Engineer: The target is a STAS/SEC14 domain-containing protein from Paenibacillus: MSSNTVIEIDKAKKVVHAVLDGFPAPDAAAKTLQNYNNIVGGIDAKEYSLLIDCAKMGVFQPESVPALEKLFKLYMETGFKHVVFVNPTNTVAAMQLRRIARGVQGFTGQFVDSAEKAWEVCAK

The starting nanobody, numbered sequentially: QVQLQESGGGLVQAGGSLRLSCAASGNTFSKHAFGWYRQAPGKEREFVAAILKNIFEIYADSVKGRFTISRDNAKNTVYLQMNSLKPEDTAVYYCASNVEDYWGQGTQVTVSS

Co-folded model of the target and the binder:
């Protein structure tokens, strides 16, 4: 698998940093999820935080809801110390993500308004 | 440290179905993501489907609605159910684990018109 600029790991800060801003083609999505799995399989997730930058995420259609629910469930089941989302700047998209989060059983992610604040939460 | 063995390939008429199996051996099956890839003669290997933790199933657009990936953790086996087969689906199909970059030997699927 080639490197994927959507998901990065910072071993010094113990943060997995991901960007969630759209729905890539299936082969790109599969590579992104496989890269996520490779990264989390190589660490003790309880020692790491997950930072998901949604700042550029646009409004999405109802057909996308099941995939996002599955993705949020995956994030919760992985067992990170902190899971932190940067809110979309688009307020409708932000409301859509919050509604999805409320529907995911066991959701403990935090939503913040900037990447700077997200990194502060991950550092705790 | 996973070993993969595909089976279930063969010759089938267009419109028919086949089910491919990928038996995984070794440790840590439950930690691996698995995928199916295919390669036709003279073409690059292409993505078909992937499954991550029984949560995510991802399909190439060309097979969506016709193929179904699944896994049985009790049998350490990954499946690809292929329905409504077309001549364009003719290829060697490979099972792969992405965690340790292991590939099976491949199984030939030939779809005649």
């Amino acid at each position: 698998m080639s490197s994927n600029t959507v998901i990065e790991i910072d071993k010094a800060k113990k943060v997995v940093h991901a960007v969630l801003d759209g729905f890539p083609a299936p082969d790109a999505a599969a590579k992104t999820l496989q890269n996520y799995n490779n990264i989390v399989g190589g660490i003790d997730a309880k020692e790491y935080s997950l930072l998901i930058d949604c700042a550029k995420m646009g409004v999405f259609q109802p057909e996308s809801v099941p995939a996002l629910e599955k993705l949020f469930k995956l994030y919760m089941e992985t067992g990170f110390k902190h899971v932190v989302f940067v809110n979309p700047t688009n307020t409708v998209a932000a409301m859509q993500l919050r509604r999805i989060a409320r529907g995911v059983q066991g959701f403990t992610g935090q939503f913040v308004d900037s990447a700077e604040k997200a990194w502060e939460v991950c550092a705790k | 440290q996973v070993q993969l063995q595909e089976s279930g390939g063969g010759l089938v008429q267009a419109g028919g179905s086949l089910r491919l199996s990928c038996a995984a051996s070794g440790n840590t099956f439950s930690k691996h993501a698995f995928g199916w890839y295919r390669q036709a003669p003279g073409k690059e290997r292409e993505f078909v489907a992937a499954i991550l933790k029984n949560i995510f199933e991802i399909y190439a657009d060309s097979v969506k609605g016709r193929f179904t990936i699944s896994r049985d953790n009790a049998k350490n086996t990954v499946y690809l159910q292929m329905n409504s087969l077309k001549p364009e689906d003719t290829a060697v199909y490979y099972c792969a684990s992405n965690v340790e970059d292991y590939w099976g030997q491949g199984t030939q699927v030939t779809v005649s018109s």

Analyst: All structures and binding outcomes here are computed, not measured.

Engineer: The first trial is I58→V + N98→Y + V99→E, in the binder's CDR2 and CDR3. How would affinity compare?

Analyst: The start has no reliable pose, so the original contacts are unknown. Predicted affinity is lower, and the variant is equally hard to place, leaving the cause unclear.

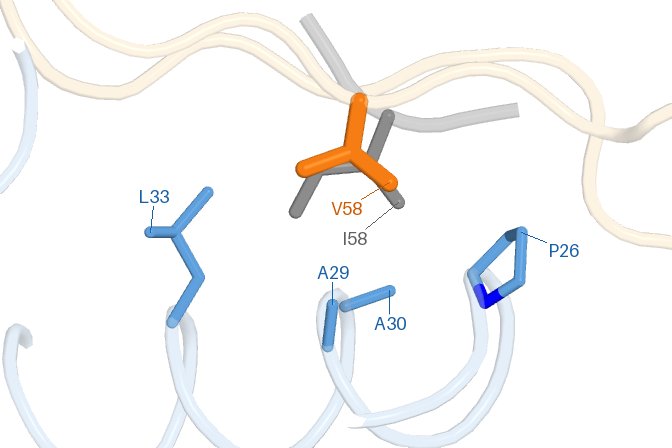
I58→V near target P26, A29, A30 and L33, with the old side chain gray, the new orange and the target blue. Only one of the repeated predictions is pictured each time, with dashes for its possible hydrogen bonds; a bond that most other predictions lack is treated as absent in the text.

Engineer: Might F34→M, in CDR1 of that unplaced start, bind more poorly?

Analyst: No, it should bind better, and it becomes the working design. A pose emerges, though M34 makes no consistent target contact, so any benefit is probably indirect.

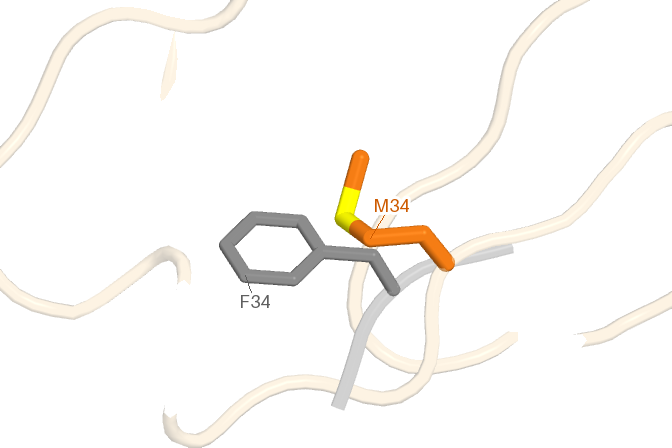
F34→M, with no target residue close enough to show.

Engineer: What does I55→F in CDR2 do? The isoleucine rests against target K70.

Analyst: It greatly impairs predicted binding, and no dependable pose remains. The larger ring may not fit the loop's current arrangement.

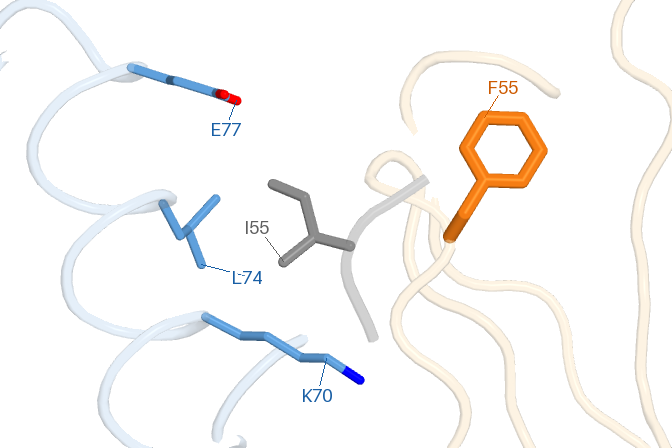
I55→F overlaid on the earlier pose, near target K70, L74 and E77.

Engineer: Binder A33 touches target Q34 and hydrogen-bonds to it through the backbone, binder K53 contacts target L74, and binder N98 hydrogen-bonds to target Q34 and N38. Is my colleague right that A33→M + K53→G + N98→D binds more poorly?

Analyst: No, it is predicted to bind more strongly and becomes the working design. M33 reaches target A30, L33 and Q34, G53 has no steady contact, and D98 keeps the Q34 bond. Binder V99 gains target A30, while binder I55 loses K70. Broader nonpolar packing may help, but no single mutation can be credited.

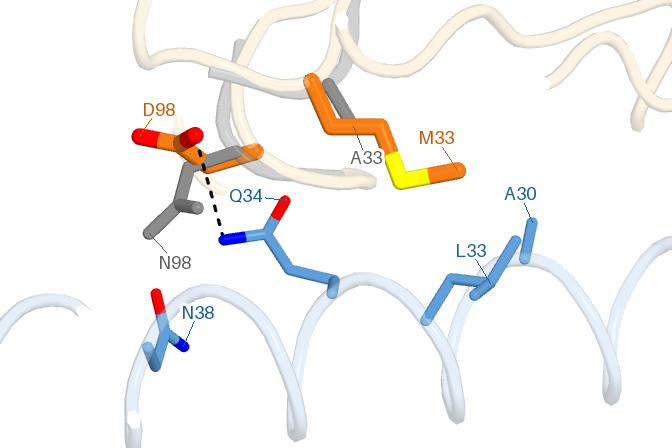
A33→M and N98→D near target A30, L33, Q34 and N38.

Engineer: Imagine M33→N, replacing that methionine against target A30, L33 and Q34. How would affinity compare?

Analyst: Predicted affinity is much lower, and the pose becomes uncertain. A short polar amide probably suits the nonpolar A30 and L33 poorly.

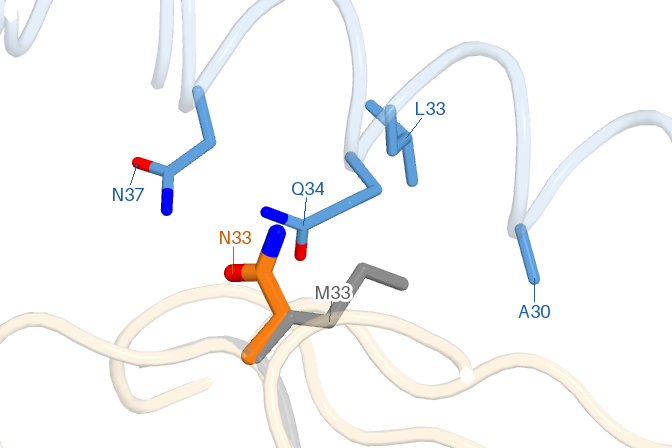
M33→N overlaid on the earlier pose, near target A30, L33, Q34 and N37.

Engineer: Might Y59→I bind more poorly? This CDR2 tyrosine only grazes target P26.

Analyst: No, binding should be similar, so the working design stays. Isoleucine also just brushes P26. Binder E57 gains a salt bridge to target K70, while binder V99 loses target A30.

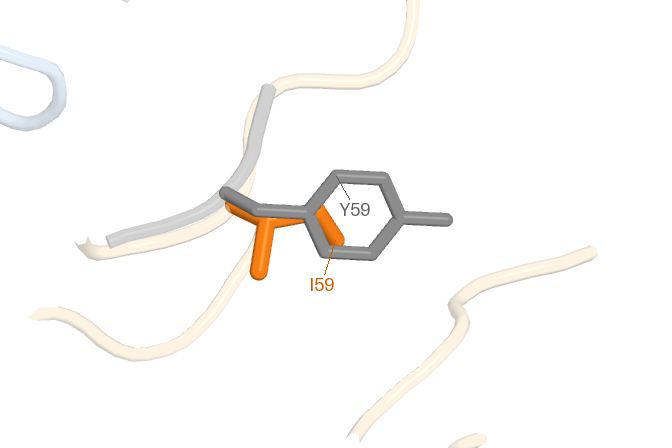
Y59→I, with no target residue close enough to show.

Engineer: What does Y59→L do at that same glancing contact?

Analyst: It leaves predicted binding about unchanged and isn't kept. Leucine skims target P26, and the same salt bridge appears. Position 59 seems too peripheral to matter much.

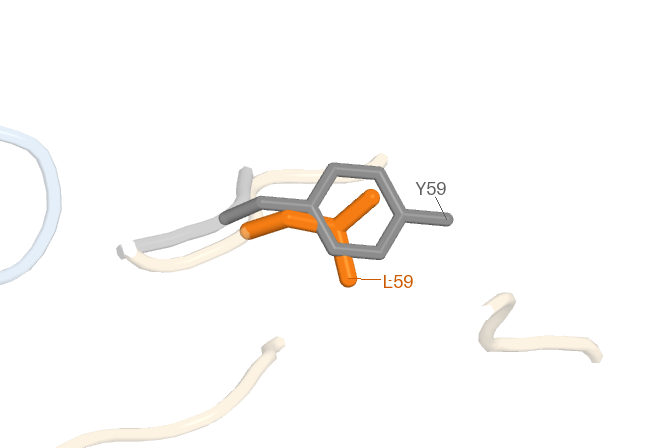
Y59→L, with no target residue close enough to show.

Engineer: In CDR2, L52 contacts target N37 and L74; F56 meets target L33, K70 and L71; and I58 covers target P26, A29 and A30. Does L52→A + F56→A + I58→G bind more poorly, as my colleague suspects?

Analyst: Yes, far more poorly by prediction, with no trustworthy pose. Shrinking all three probably removes much of the hydrophobic contact, though their shares can't be separated.

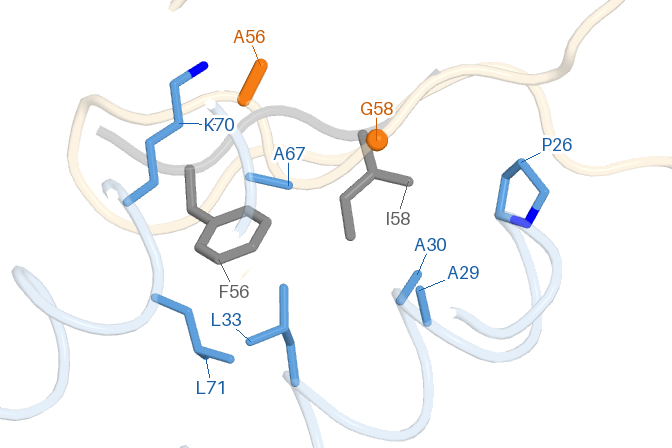
F56→A and I58→G overlaid on the earlier pose, near target P26, A29, A30, L33, K70 and L71.

Engineer: Suppose the only change is D98→T, where the aspartate touches and hydrogen-bonds to target Q34. How would affinity compare?

Analyst: Expected affinity is much lower, and the binder can't be placed reliably. Threonine's branched shape and shorter polar reach may suit Q34 poorly.

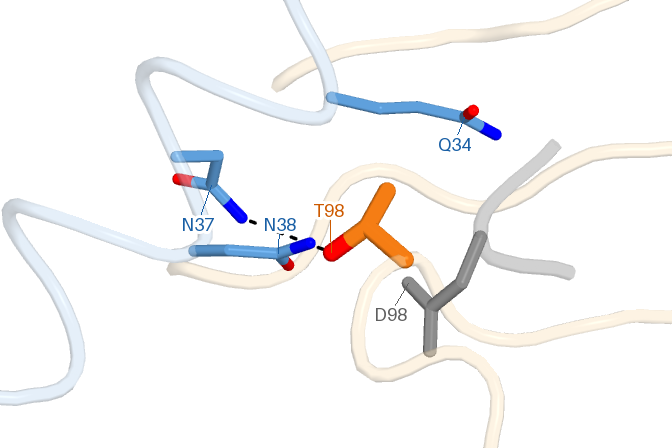
D98→T near target Q34, N37 and N38.

Engineer: Might I55→F bind more poorly in the current working design, where the isoleucine lies against target K73?

Analyst: No, it should bind far better, and it becomes the working design. The ring contacts target K70, K73 and L74, plausibly covering the leucine and the lysines' hydrocarbon stems. Binder F56 gains L74 and binder E57 a backbone hydrogen bond to K70, though V99 loses target A30.

This same mutation hurt predicted binding before A33→M + K53→G + N98→D. The nearby glycine may make room, but that change isn't isolated.

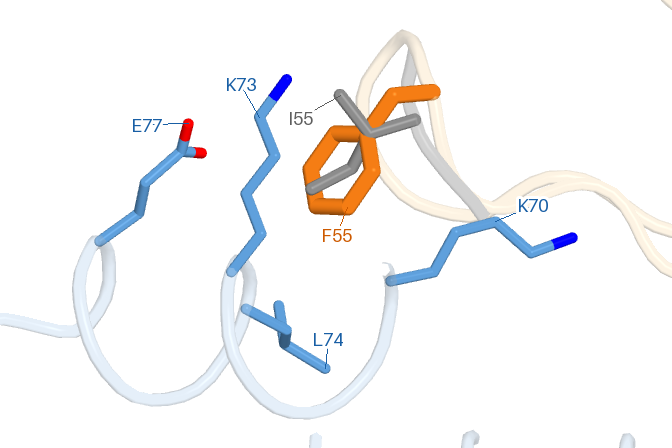
I55→F near target K70, K73, L74 and E77.

Engineer: What does V99→L do? The valine sits against target K31 and Q34.

Analyst: Predicted binding is essentially unchanged, so valine stays. Leucine keeps both contacts and adds target A30, which apparently contributes little here.

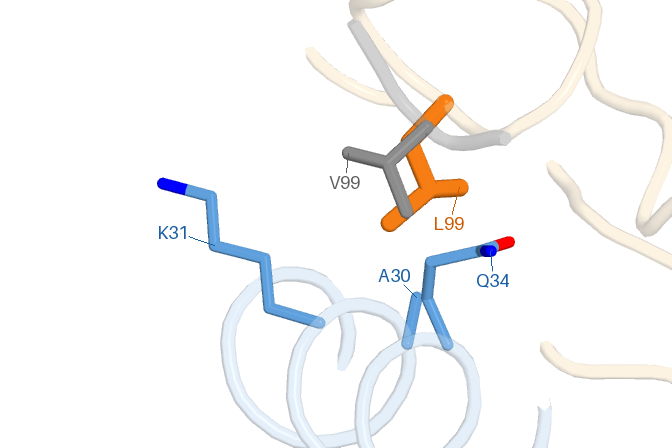
V99→L near target A30, K31 and Q34.

Engineer: F56 now nestles among target L33, K70, L71 and L74. My colleague thinks F56→L binds more poorly. Do you agree?

Analyst: Yes, the prediction supports your colleague. Leucine misses target L71, binder E57 loses its hydrogen bond, and target L33 trades binder L52 for I58. The smaller side chain probably underfills this hydrophobic site.

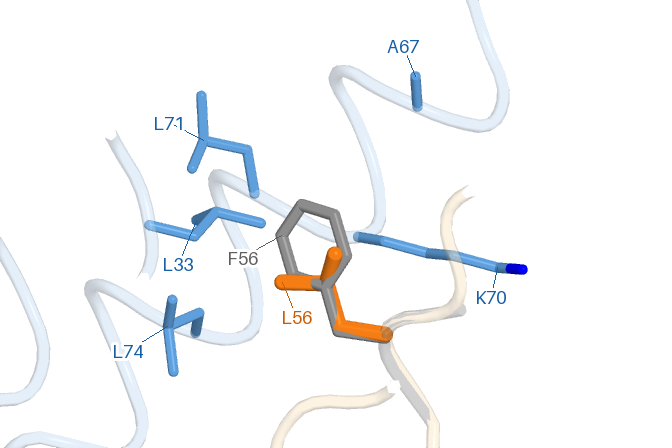
F56→L near target L33, A67, K70, L71 and L74.

Engineer: Consider E57→R, where the glutamate has a backbone hydrogen bond to target K70. How would affinity compare?

Analyst: Modelled affinity is lower. The bond survives, so the likely cost is placing a positive charge beside the lysine.

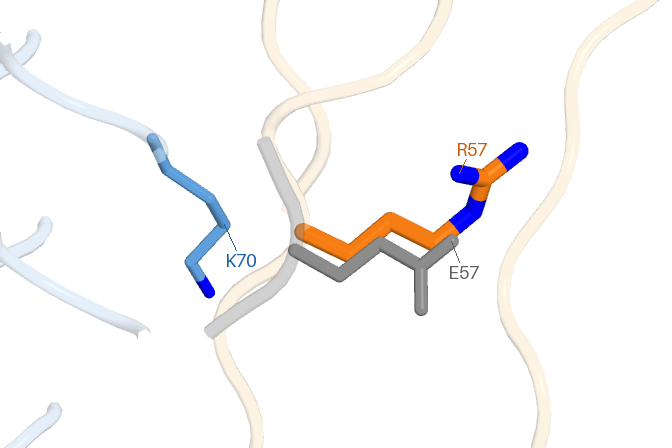
E57→R near target K70.

Engineer: Might F55→Q bind more poorly, replacing the ring on target K70, K73 and L74?

Analyst: Yes, much poorer binding is expected. Glutamine makes only a faint contact with K70, probably because a polar side chain can't replace the ring's broad nonpolar face.

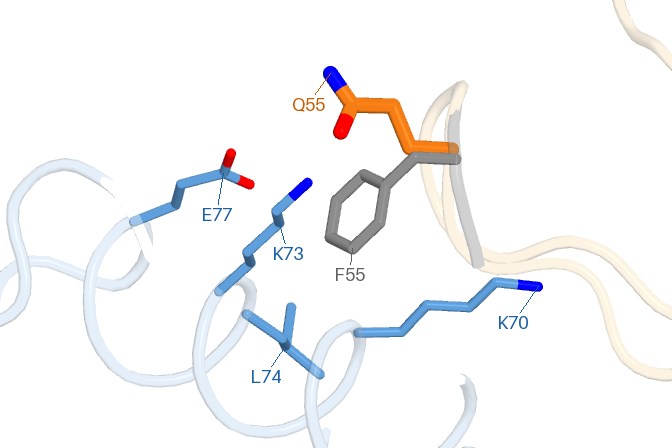
F55→Q near target K70, K73, L74 and E77.

Engineer: What does F56→E do, at the site lined by target L33, K70, L71 and L74?

Analyst: It severely impairs predicted binding and leaves no credible pose. Burying a charge among leucines likely costs more than the nearby lysine could repay.

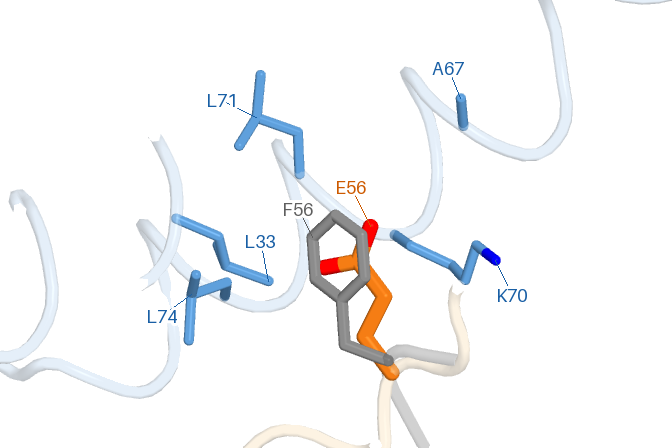
F56→E overlaid on the earlier pose, near target L33, A67, K70, L71 and L74.

Engineer: Back at the ring on target K70, K73 and L74, is my colleague right that F55→L binds more poorly?

Analyst: Yes, the predicted loss is large. Leucine touches the same residues, but binder L52 loses target L74 and binder E57 loses its hydrogen bond. Hydrophobicity alone seems insufficient; the ring's size and flatness may help seat the loop.

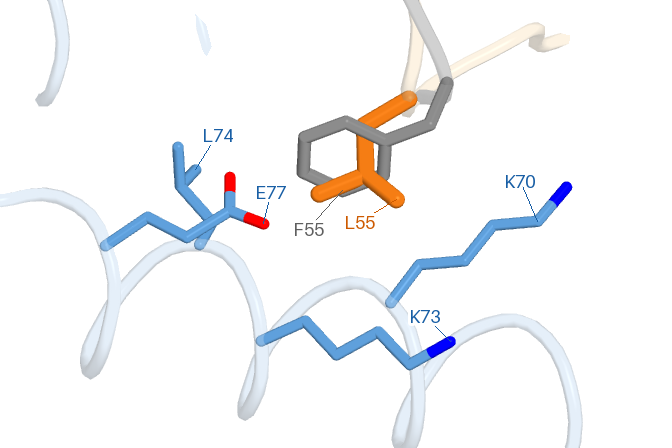
F55→L near target K70, K73, L74 and E77.

Engineer: Binder K31 has a backbone hydrogen bond to target N37, M33 contacts target A30, L33 and Q34, and D98 rests on target Q34. With K31→A + M33→F + D98→N, how would affinity compare?

Analyst: Predicted affinity is much lower. F33 keeps methionine's partners, but A31 only brushes target N37, and N98 only skims target Q34, N37 and N38. Binder E57 loses its hydrogen bond and V99 loses target K31, although I58 gains target L33. Loosened polar contacts may explain it, but no one mutation can be blamed.

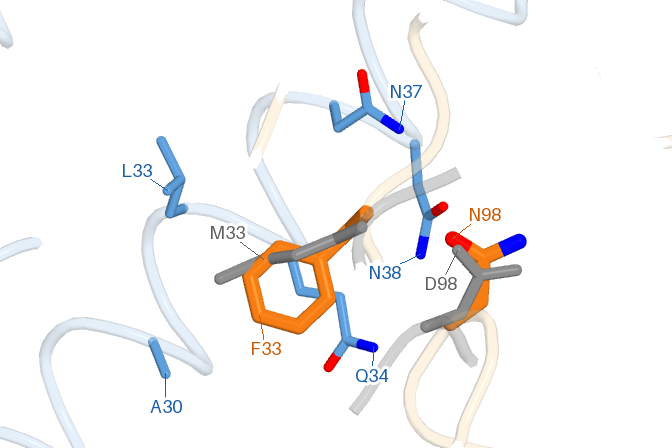
M33→F and D98→N near target A30, L33, Q34, N37 and N38.

Engineer: Which design is best overall?

Analyst: The one carrying A33→M + F34→M + K53→G + I55→F + N98→D, with a confidently modelled interface and far better predicted binding than the start: QVQLQESGGGLVQAGGSLRLSCAASGNTFSKHMMGWYRQAPGKEREFVAAILGNFFEIYADSVKGRFTISRDNAKNTVYLQMNSLKPEDTAVYYCASDVEDYWGQGTQVTVSS

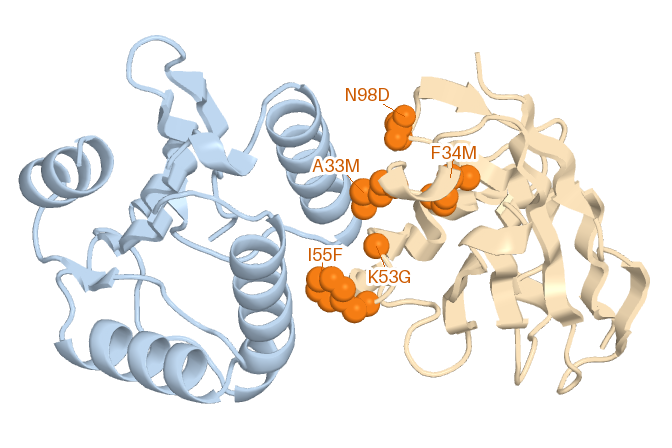
The final complex, with the target pale blue, the binder pale orange and the mutated side chains as orange spheres.

Engineer: What does this target want from a binder?

Analyst: The predictions favor hydrophobic coverage of its helical face, chiefly from CDR2. They prefer phenylalanine at binder 56, among target L33, L71 and L74, and at 55, across target K70, K73 and L74, though the latter depends on the surrounding sequence. Binder M33, L52, I58 and framework F47 extend the packing over the stretch from target P26 to N37.

They also favor aspartate over threonine at binder 98 beside target Q34, and retaining the backbone hydrogen bonds from binder K31 to target N37 and binder E57 to target K70. Binder 59 and 99 tolerate the aliphatic swaps tried. They disfavor polar or smaller side chains at binder 55 and 56, asparagine at 33, positive charge at 57, and trimming CDR2's hydrophobic side chains together.